Researcher: The surface this antibody Fv covers is a helix and the neighbouring strand of a glutaredoxin-like protein from Pezizales.

The target sequence is: MHQTLVLFLRRLPIHITLYSRATCSLCDTARTELSQAWEKRPFEYAEVDVMKDDKWRVYEFDVPVIHVSRTIGEKGIEEGEKTRKLMHKFKAAEVVGVMEKVLSEGGVERKEGGVEDGRSY

The starting design is: VH: QVKLVESGGGVVQPGRSLRLSCEASGFTVSEVIMHWVRQAPGKGLEWVAVIRPDGGETYYADSVKGRFTISRDNSKNTVFMQMDSLRAEDTAVYYCHRLLNFPPLITDYWGQGTLVTVSS VL: DIQMTQSPSTLSASVGDRVTITCRASQFIGNYLAWYQQKPGKAPKLLIYKASNLHSGVPSRFSGSGSETHFTLTISSLQPDDVATYYCQEADVYPYTFGQGTKVEIK

Here is the predicted structure of the unmutated complex.
Amino acid sequence: MHQTLVLFLRRLPIHITLYSRATCSLCDTARTELSQAWEKRPFEYAEVDVMKDDKWRVYEFDVPVIHVSRTIGEKGIEEGEKTRKLMHKFKAAEVVGVMEKVLSEGGVERKEGGVEDGRSY
Amino acid sequence: QVKLVESGGGVVQPGRSLRLSCEASGFTVSEVIMHWVRQAPGKGLEWVAVIRPDGGETYYADSVKGRFTISRDNSKNTVFMQMDSLRAEDTAVYYCHRLLNFPPLITDYWGQGTLVTVSS
Amino acid sequence: DIQMTQSPSTLSASVGDRVTITCRASQFIGNYLAWYQQKPGKAPKLLIYKASNLHSGVPSRFSGSGSETHFTLTISSLQPDDVATYYCQEADVYPYTFGQGTKVEIK
């Protein structure tokens, strides 16, 4: 990873949303793991309280949940099948690994010789 | 409960070397970003160096690049700065700085500083 | 490297006055700007992060505003405890450059 690319962007290439709720010790643990991941590879961050947003009430008993997506332009977040999800318990190394996977999937062109292996059209 | 203690400052002649230490307690230095910041007597703050977690990617201010090396020893929970080819303009109080600009866990801890005086 | 320019260099005001310090970046830094307070003989301490967010334990008379290249720190009612030097710092790209500082004094 090139330091200058990550540090010079106004929006970082990855966005992570934490879905949480009040009175959630696992969510506090998740914030700690996310902070460690952020120190390794910075990302854009938001939190959603699932009890205050009916759209996300589906996660009420699954929190903490994170969605890891690519950012698109200044205001967009890539959604759908390319969004990756971790739930319940996860470590900083897992988060960084998922971020790397999302970045590699978003840049579908080959970086080492020009042929994409295993790609399905 | 977080504490940072710098040591290793002193008076040295130009061209000589010093090694600064920053011993941390209350967190694990290998898992976090650590900075050095200096302040010449009567002057403003100058950012000097950073070491990032794990693989230890480092970055330096142009004024010290090639002469200073930031490193860490995880078994001692300590960050170091090796300062070679010291110059008069390196005279400053050197602070070890723990900074995390991540909104859920904003963190700002400074050591007390250690004075380095470079004079003949 | 990003240049950070503070003004004024020195500011004298009376207790209770509204004090404003400005900081300009030589290039776009979004809202990745911090403000620090430093008293003589002490290490700095963080006041404001991400341009406008008050750090824990900082009195509410402190506020920050601005984005992109122009930022301000405001003390709504200056107190004796606020006599210090104030620094802005960009936290967008290494090196995390500090402004040259603004010394605030009581008349």
């Amino acid at each position: 990873m090139h330091q200058t690319l990550v540090l010079f962007l106004r929006r970082l290439p990855i966005h992570i949303t934490l879905y949480s709720r009040a009175t959630c010790s696992l969510c506090d643990t998740a914030r700690t793991e996310l902070s460690q991941a952020w120190e390794k590879r910075p990302f854009e961050y938001a939190e959603v309280d699932v009890m205050k947003d009916d759209k996300w009430r589906v996660y009420e008993f699954d929190v903490p949940v994170i969605h890891v997506s690519r950012t698109i332009g200044e205001k967009g977040i890539e959604e759908g099948e390319k969004t990756r999800k971790l739930m319940h318990k996860f470590k900083a190394a897992e988060v960084v690994g998922v971020m790397e996977k999302v970045l590699s999937e978003g840049g579908v062109e080959r970086k080492e010789g020009g042929v994409e292996d295993g790609r399905s059209y | 409960q977080v504490k940072l203690v710098e040591s290793g400052g002193g008076v040295v002649q130009p061209g000589r070397s010093l090694r600064l230490s920053c011993e941390a307690s209350g967190f694990t230095v290998s898992e976090v970003i650590m900075h050095w910041v200096r302040q010449a007597p009567g002057k403003g703050l100058e950012w000097v160096a950073v070491i990032r977690p794990d693989g230890g990617e480092t970055y330096y201010a142009d004024s010290v690049k090639g002469r200073f090396t930031i490193s860490r020893d995880n078994s001692k929970n300590t960050v170091f700065m090796q300062m070679d080819s010291l110059r008069a303009e390196d005279t400053a109080v050197y602070y070890c700085h723990r900074l995390l600009n991540f909104p859920p866990l904003i963190t700002d801890y400074w050591g007390q500083g250690t004075l380095v005086t470079v004079s003949s | 490297d990003i240049q950070m320019t503070q003004s004024p260099s020195t500011l004298s005001a009376s207790v209770g006055d509204r004090v404003t310090i400005t900081c300009r970046a030589s290039q776009f830094i979004g809202n990745y700007l911090a403000w620090y307070q430093q008293k003589p003989g002490k290490a700095p301490k963080l006041l404001i992060y991400k341009a406008s967010n008050l750090h824990s334990g900082v009195p509410s008379r402190f506020s920050g505003s601005g984005s992109e290249t122009h930022f301000t720190l405001t003390i709504s009612s200056l107190q004796p405890d606020d006599v210090a030097t104030y620094y802005c710092q960009e936290a967008d790209v290494y090196p995390y450059t500090f402004g040259q500082g603004t010394k605030v004094e009581i008349k």

How do they meet?

Modeller: Every structure and outcome here is a computed prediction, with no binding measurement behind it. Numbering is sequential along each chain; antibody residues are marked heavy or light, and the rest are the target's. Heavy Phe102 in CDR-H3 lies across Leu34, Ser35, Trp38, Phe43 and Tyr45. All three heavy CDRs converge on Glu39, which forms a salt bridge with heavy Arg98. Each trial is compared with the reference, the best design so far.

Researcher: What does lysine in place of heavy Glu31 in CDR-H1 do?

Modeller: It is predicted to be neutral and is not kept. Either side chain only grazes Gln36 and Glu39, which may be why reversing the charge matters so little.

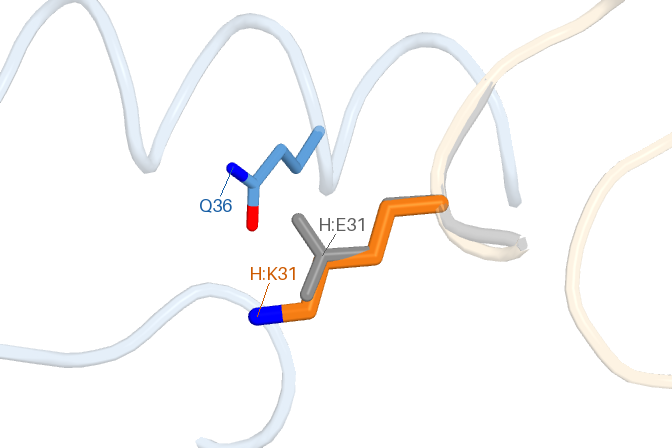
Lysine in place of heavy Glu31 beside Gln36, with the old side chain gray, the new one orange and the target blue. Throughout, dashed lines are the polar contacts of just the one model drawn; some don't hold up in repeat predictions, and the text doesn't count them.

Researcher: What about lysine in place of heavy Pro53 and histidine in place of heavy Asp54 in CDR-H2, with phenylalanine in place of heavy Leu100 in CDR-H3?

Modeller: That ranks far lower. The original residues sit against Trp38, Glu39 and Lys40, whereas the variant cannot be placed reliably. Positive charge near Lys40 or extra bulk against the helix could be responsible.

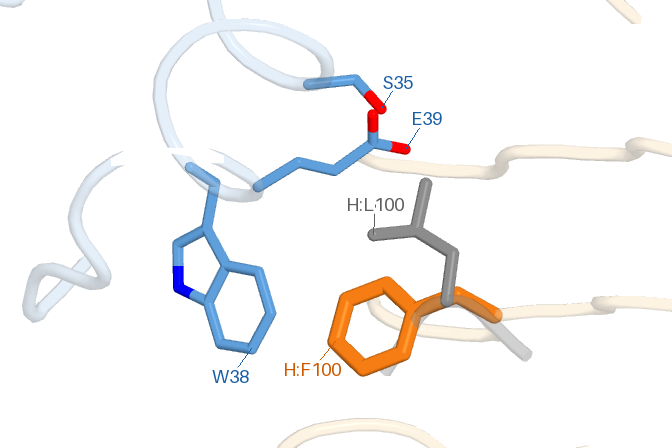
Phenylalanine in place of heavy Leu100, with Ser35, Trp38 and Glu39.

Researcher: And glutamine in place of heavy Asp54, with glycine in place of heavy Pro104 in CDR-H3?

Modeller: The pair is predicted to be harmful. Glutamine still rests on Lys40, though without aspartate's complementary charge. Proline lies against Arg31 and Tyr45, which glycine hardly reaches, and glycine may also loosen the loop.

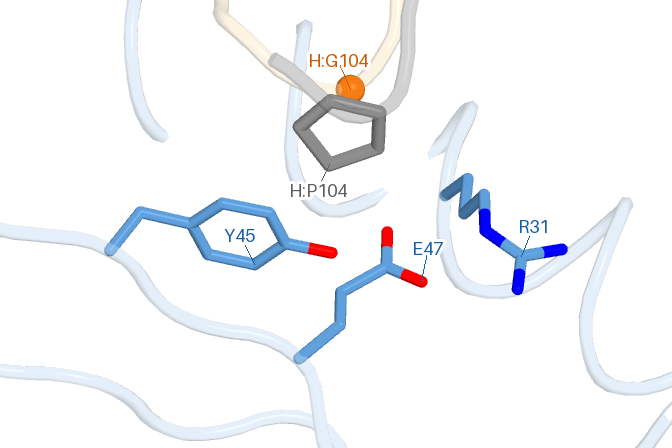
Glycine in place of heavy Pro104, with Arg31, Tyr45 and Glu47.

Researcher: How does isoleucine in place of heavy Phe102 fare, with asparagine in place of light Asp92 in CDR-L3?

Modeller: It is expected to reduce affinity greatly. The ring spanning helix and strand is gone, and no dependable pose remains. Light Asp92 has no stable contact in the reference, so suspicion falls on the heavy mutation, although this trial does not separate them.

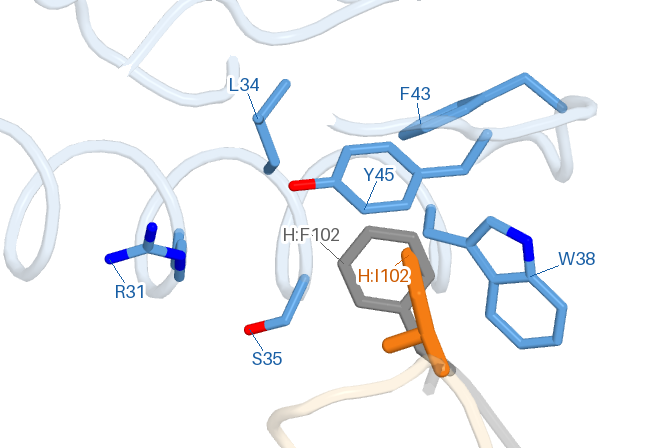
Isoleucine in place of heavy Phe102, with Leu34, Trp38, Phe43 and Tyr45.

Researcher: Suppose lysine in place of heavy Glu31 comes with leucine in place of heavy Asn101 in CDR-H3?

Modeller: This ranks higher and becomes the reference. The lysine now settles against Gln36, and heavy Leu105 gains contact with Arg31. The new leucine, like the asparagine, only brushes Trp38. Since lysine alone is neutral, the gain probably comes from the leucine or the combination.

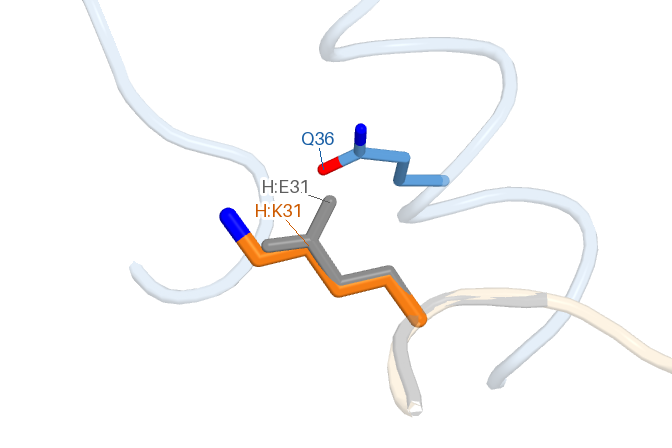
Lysine in place of heavy Glu31, with Gln36.

Researcher: What follows from aspartate in place of heavy Arg52 in CDR-H2, valine in place of heavy Phe102, and asparagine in place of light Tyr94 in CDR-L3?

Modeller: The set is predicted to be strongly deleterious, and its placement becomes uncertain. It removes the arginine that hydrogen-bonds to the Glu39 backbone, the central phenylalanine ring, and a tyrosine that skims Gly118. Their shares of the loss are unresolved.

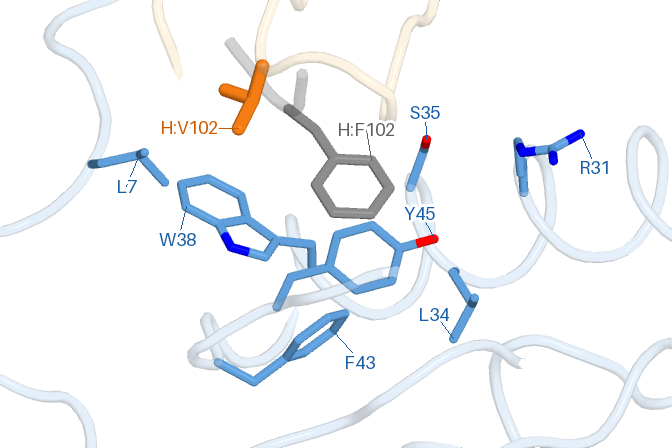
Valine in place of heavy Phe102, with Leu34, Trp38, Phe43 and Tyr45.

Researcher: And phenylalanine in place of heavy Tyr59 in CDR-H2, with tryptophan in place of light Tyr94?

Modeller: They are predicted to be harmless, but the reference stays. Both positions remain aromatic and marginal near Gly118, with tryptophan also grazing Arg119 and Ser120. A salt bridge that the reference makes between light Asp92 and Arg10 disappears without evident net cost.

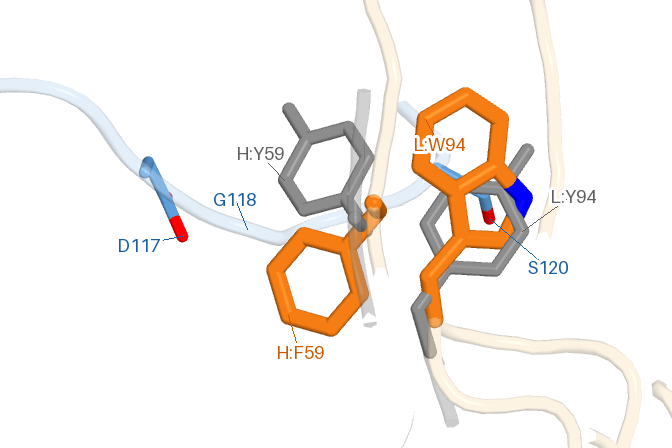
Tryptophan in place of light Tyr94 and phenylalanine in place of heavy Tyr59, with Asp117, Gly118 and Ser120.

Researcher: What does isoleucine in place of heavy Phe102 do alone?

Modeller: It ranks far lower. The contacts with Leu34, Ser35, Trp38, Phe43 and Tyr45 give way to no trustworthy pose at all. Hydrophobicity alone seems insufficient: a shorter, branched side chain probably cannot cover this largely aromatic patch as a flat ring does.

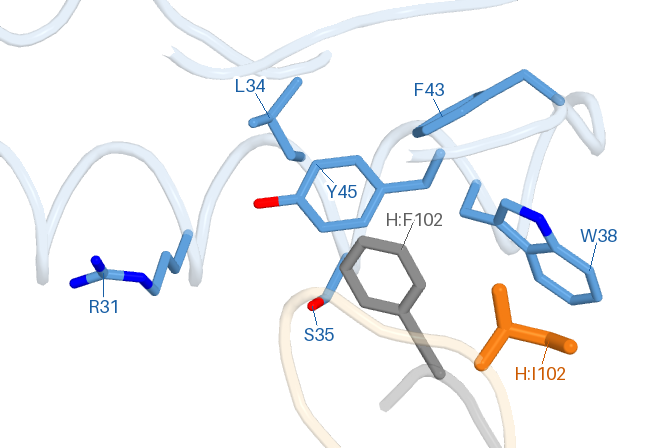
Isoleucine in place of heavy Phe102, with Ser35, Trp38, Phe43 and Tyr45.

Researcher: In CDR-L3, what about leucine in place of light Ala91 and leucine in place of light Tyr96?

Modeller: Together they are expected to enhance affinity, and both carry forward. Neither original residue has a steady contact, and of the new ones only light Leu91 brushes the target, at Leu9. The pose shifts and light Tyr32 meets Leu9, so the benefit may be indirect.

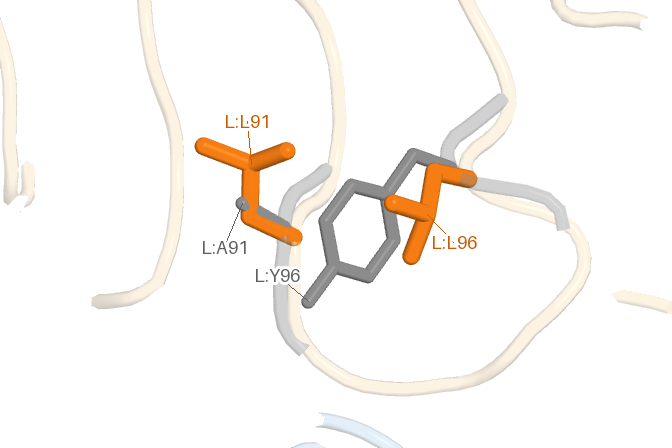
Leucine in place of both light Ala91 and light Tyr96, with no target residue near enough to draw.

Researcher: Take tyrosine in place of heavy Glu57 in CDR-H2, tryptophan in place of heavy Leu105 in CDR-H3, and serine in place of light Asp92.

Modeller: That is predicted to be very harmful, despite added contacts. Where leucine touches Arg31, tryptophan also hydrogen-bonds to its backbone and reaches Thr32 and Ser35. Serine trades aspartate's faint contacts around Leu9 for a backbone hydrogen bond with Ser120, and tyrosine newly skims Val115 and Asp117. However, the pose shifts, heavy Asp54 loses its salt bridge to Lys40, and heavy Pro104 leaves Tyr45. Those losses may outweigh the gains.

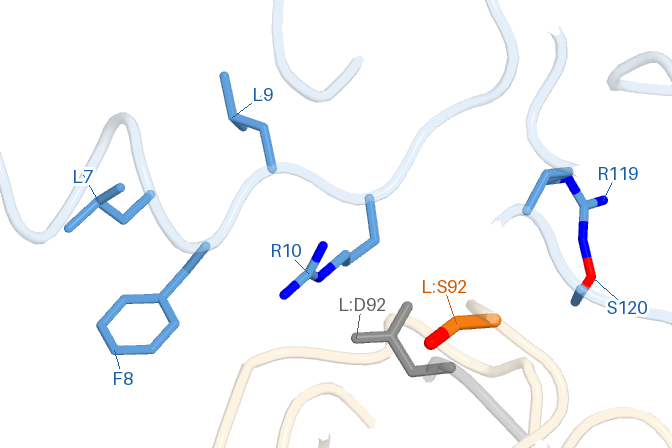
Serine in place of light Asp92, with Leu9, Arg10, Arg119 and Ser120.

Researcher: And aspartate in place of heavy Tyr59, with valine in place of light Leu91?

Modeller: The variant ranks lower. Aspartate meets Val6, where tyrosine has no lasting contact, and valine rests on Phe8 and Leu9, where leucine only grazes the latter. These added contacts do not explain the decline.

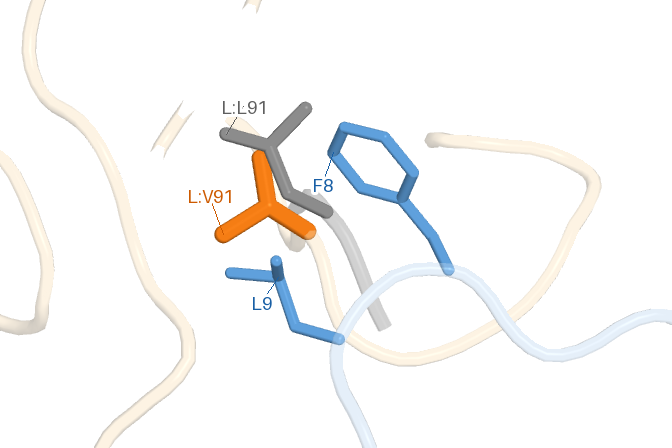
Valine in place of light Leu91, with Phe8 and Leu9.

Researcher: What happens with asparagine in place of heavy Leu100?

Modeller: It is predicted to be beneficial and joins the reference. Asparagine keeps leucine's contacts with Trp38 and Glu39 while adding hydrogen bonds to Glu39 and to the backbone and side chain of Ser35. An amide apparently suits this polar part of the helix. Nearby, heavy Val32 gains contact with Glu39, heavy Leu101 with Trp38, and heavy Phe102 with Arg31.

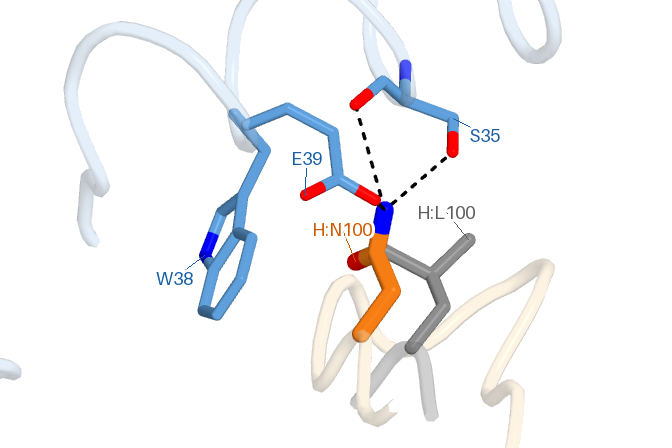
Asparagine in place of heavy Leu100, with Ser35, Trp38 and Glu39.

Researcher: How about valine in place of heavy Phe102, with phenylalanine in place of light Leu96?

Modeller: Affinity is expected to fall sharply, and no reliable pose emerges. Light Leu96 now rests on Phe8 in the reference, so changing it may contribute. Still, valine is branched like isoleucine and smaller, making the missing heavy-chain ring the likelier cause.

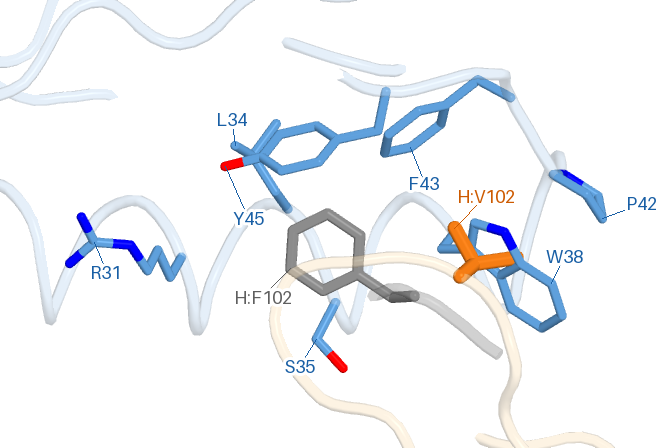
Valine in place of heavy Phe102, with Arg31, Trp38, Phe43 and Tyr45.

Researcher: And leucine in place of heavy Asn100, again with phenylalanine in place of light Leu96?

Modeller: This is predicted to be deleterious. Leucine touches Trp38 and Glu39 but cannot make the amide's hydrogen bonds. The pose shifts, the light side chain moves from Phe8 to Ser120, and neighbouring CDR-H3 residues lose contacts with Arg31, Trp38 and Tyr45. That fits a preference for asparagine, though the light mutation may share the blame.

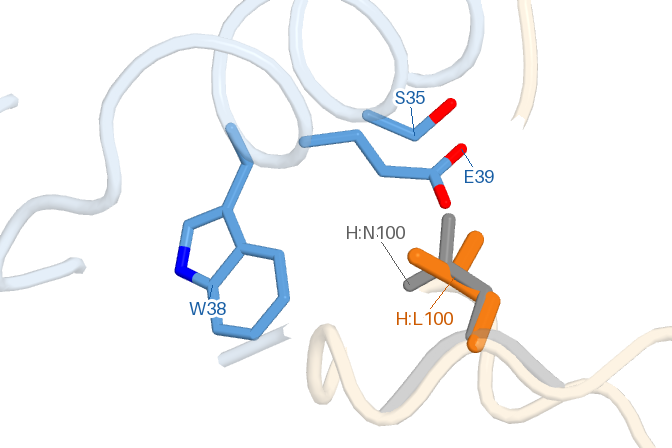
Leucine in place of heavy Asn100, with Ser35, Trp38 and Glu39.

Researcher: What of isoleucine in place of heavy Met34 in CDR-H1, with proline in place of heavy Ile106 and valine in place of heavy Thr107 in CDR-H3?

Modeller: The set is predicted to be helpful and is kept. None of these positions steadily touches the target before or after, so they may act through loop shape. In the shifted pose, heavy Arg52 reaches Val115 and light Asn31 replaces light Tyr32 against Leu9. Heavy Pro103 takes over from heavy Asn100 and heavy Leu101 against Trp38.

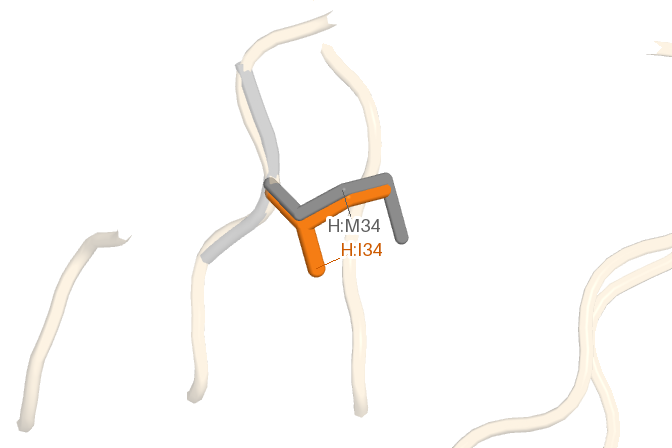
Isoleucine in place of heavy Met34, with no target residue near enough to draw.

Researcher: And phenylalanine in place of heavy Leu101, with leucine in place of heavy Phe102?

Modeller: The swap ranks far lower. The new phenylalanine sits more firmly on Trp38, and leucine keeps the old ring's partners except Arg31. Yet the contacts just gained by heavy Arg52, heavy Pro103 and light Asn31 disappear. A ring next door seems to be no substitute.

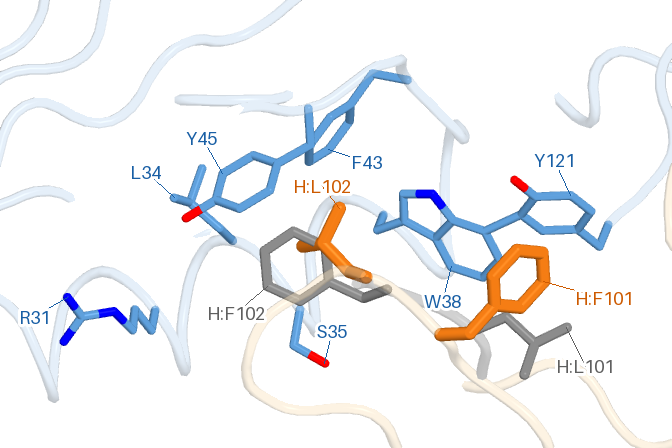
Leucine in place of heavy Phe102 and phenylalanine in place of heavy Leu101, with Arg31, Trp38, Phe43 and Tyr45.

Researcher: Which design is best overall?

Modeller: The one carrying heavy Lys31, Ile34, Asn100, Leu101, Pro106 and Val107, with light Leu91 and Leu96. It ranks far higher than the start, and its interface is predicted with confidence.

Its sequence is: VH: QVKLVESGGGVVQPGRSLRLSCEASGFTVSKVIIHWVRQAPGKGLEWVAVIRPDGGETYYADSVKGRFTISRDNSKNTVFMQMDSLRAEDTAVYYCHRLNLFPPLPVDYWGQGTLVTVSS VL: DIQMTQSPSTLSASVGDRVTITCRASQFIGNYLAWYQQKPGKAPKLLIYKASNLHSGVPSRFSGSGSETHFTLTISSLQPDDVATYYCQELDVYPLTFGQGTKVEIK

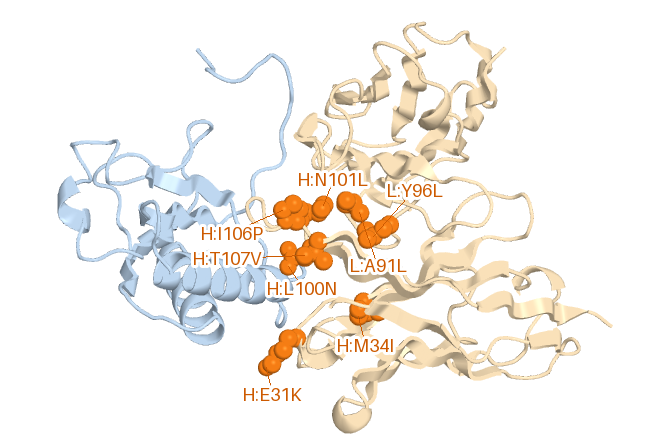
The whole final complex, with the target pale blue, the binder pale orange and side chains that differ from the start as orange spheres.

Researcher: What does this target want from a binder?

Modeller: The predictions favor an aromatic ring at heavy Phe102, spanning Leu34, Trp38, Phe43 and Tyr45, and an amide at heavy Asn100, hydrogen-bonding to Ser35 and Glu39. Single mutations support both. With less direct evidence, they favor complementary charges, heavy Arg98 for Glu39 and heavy Asp54 for Lys40, and keeping heavy Pro104 against Tyr45. The light chain adds contacts with the loops around Arg10 and Ser120, notably through light Asp92, though these vary with the pose.

The main thing to avoid is an aliphatic replacement for heavy Phe102. The predictions also caution against adding contacts at the cost of those with Lys40 and Tyr45.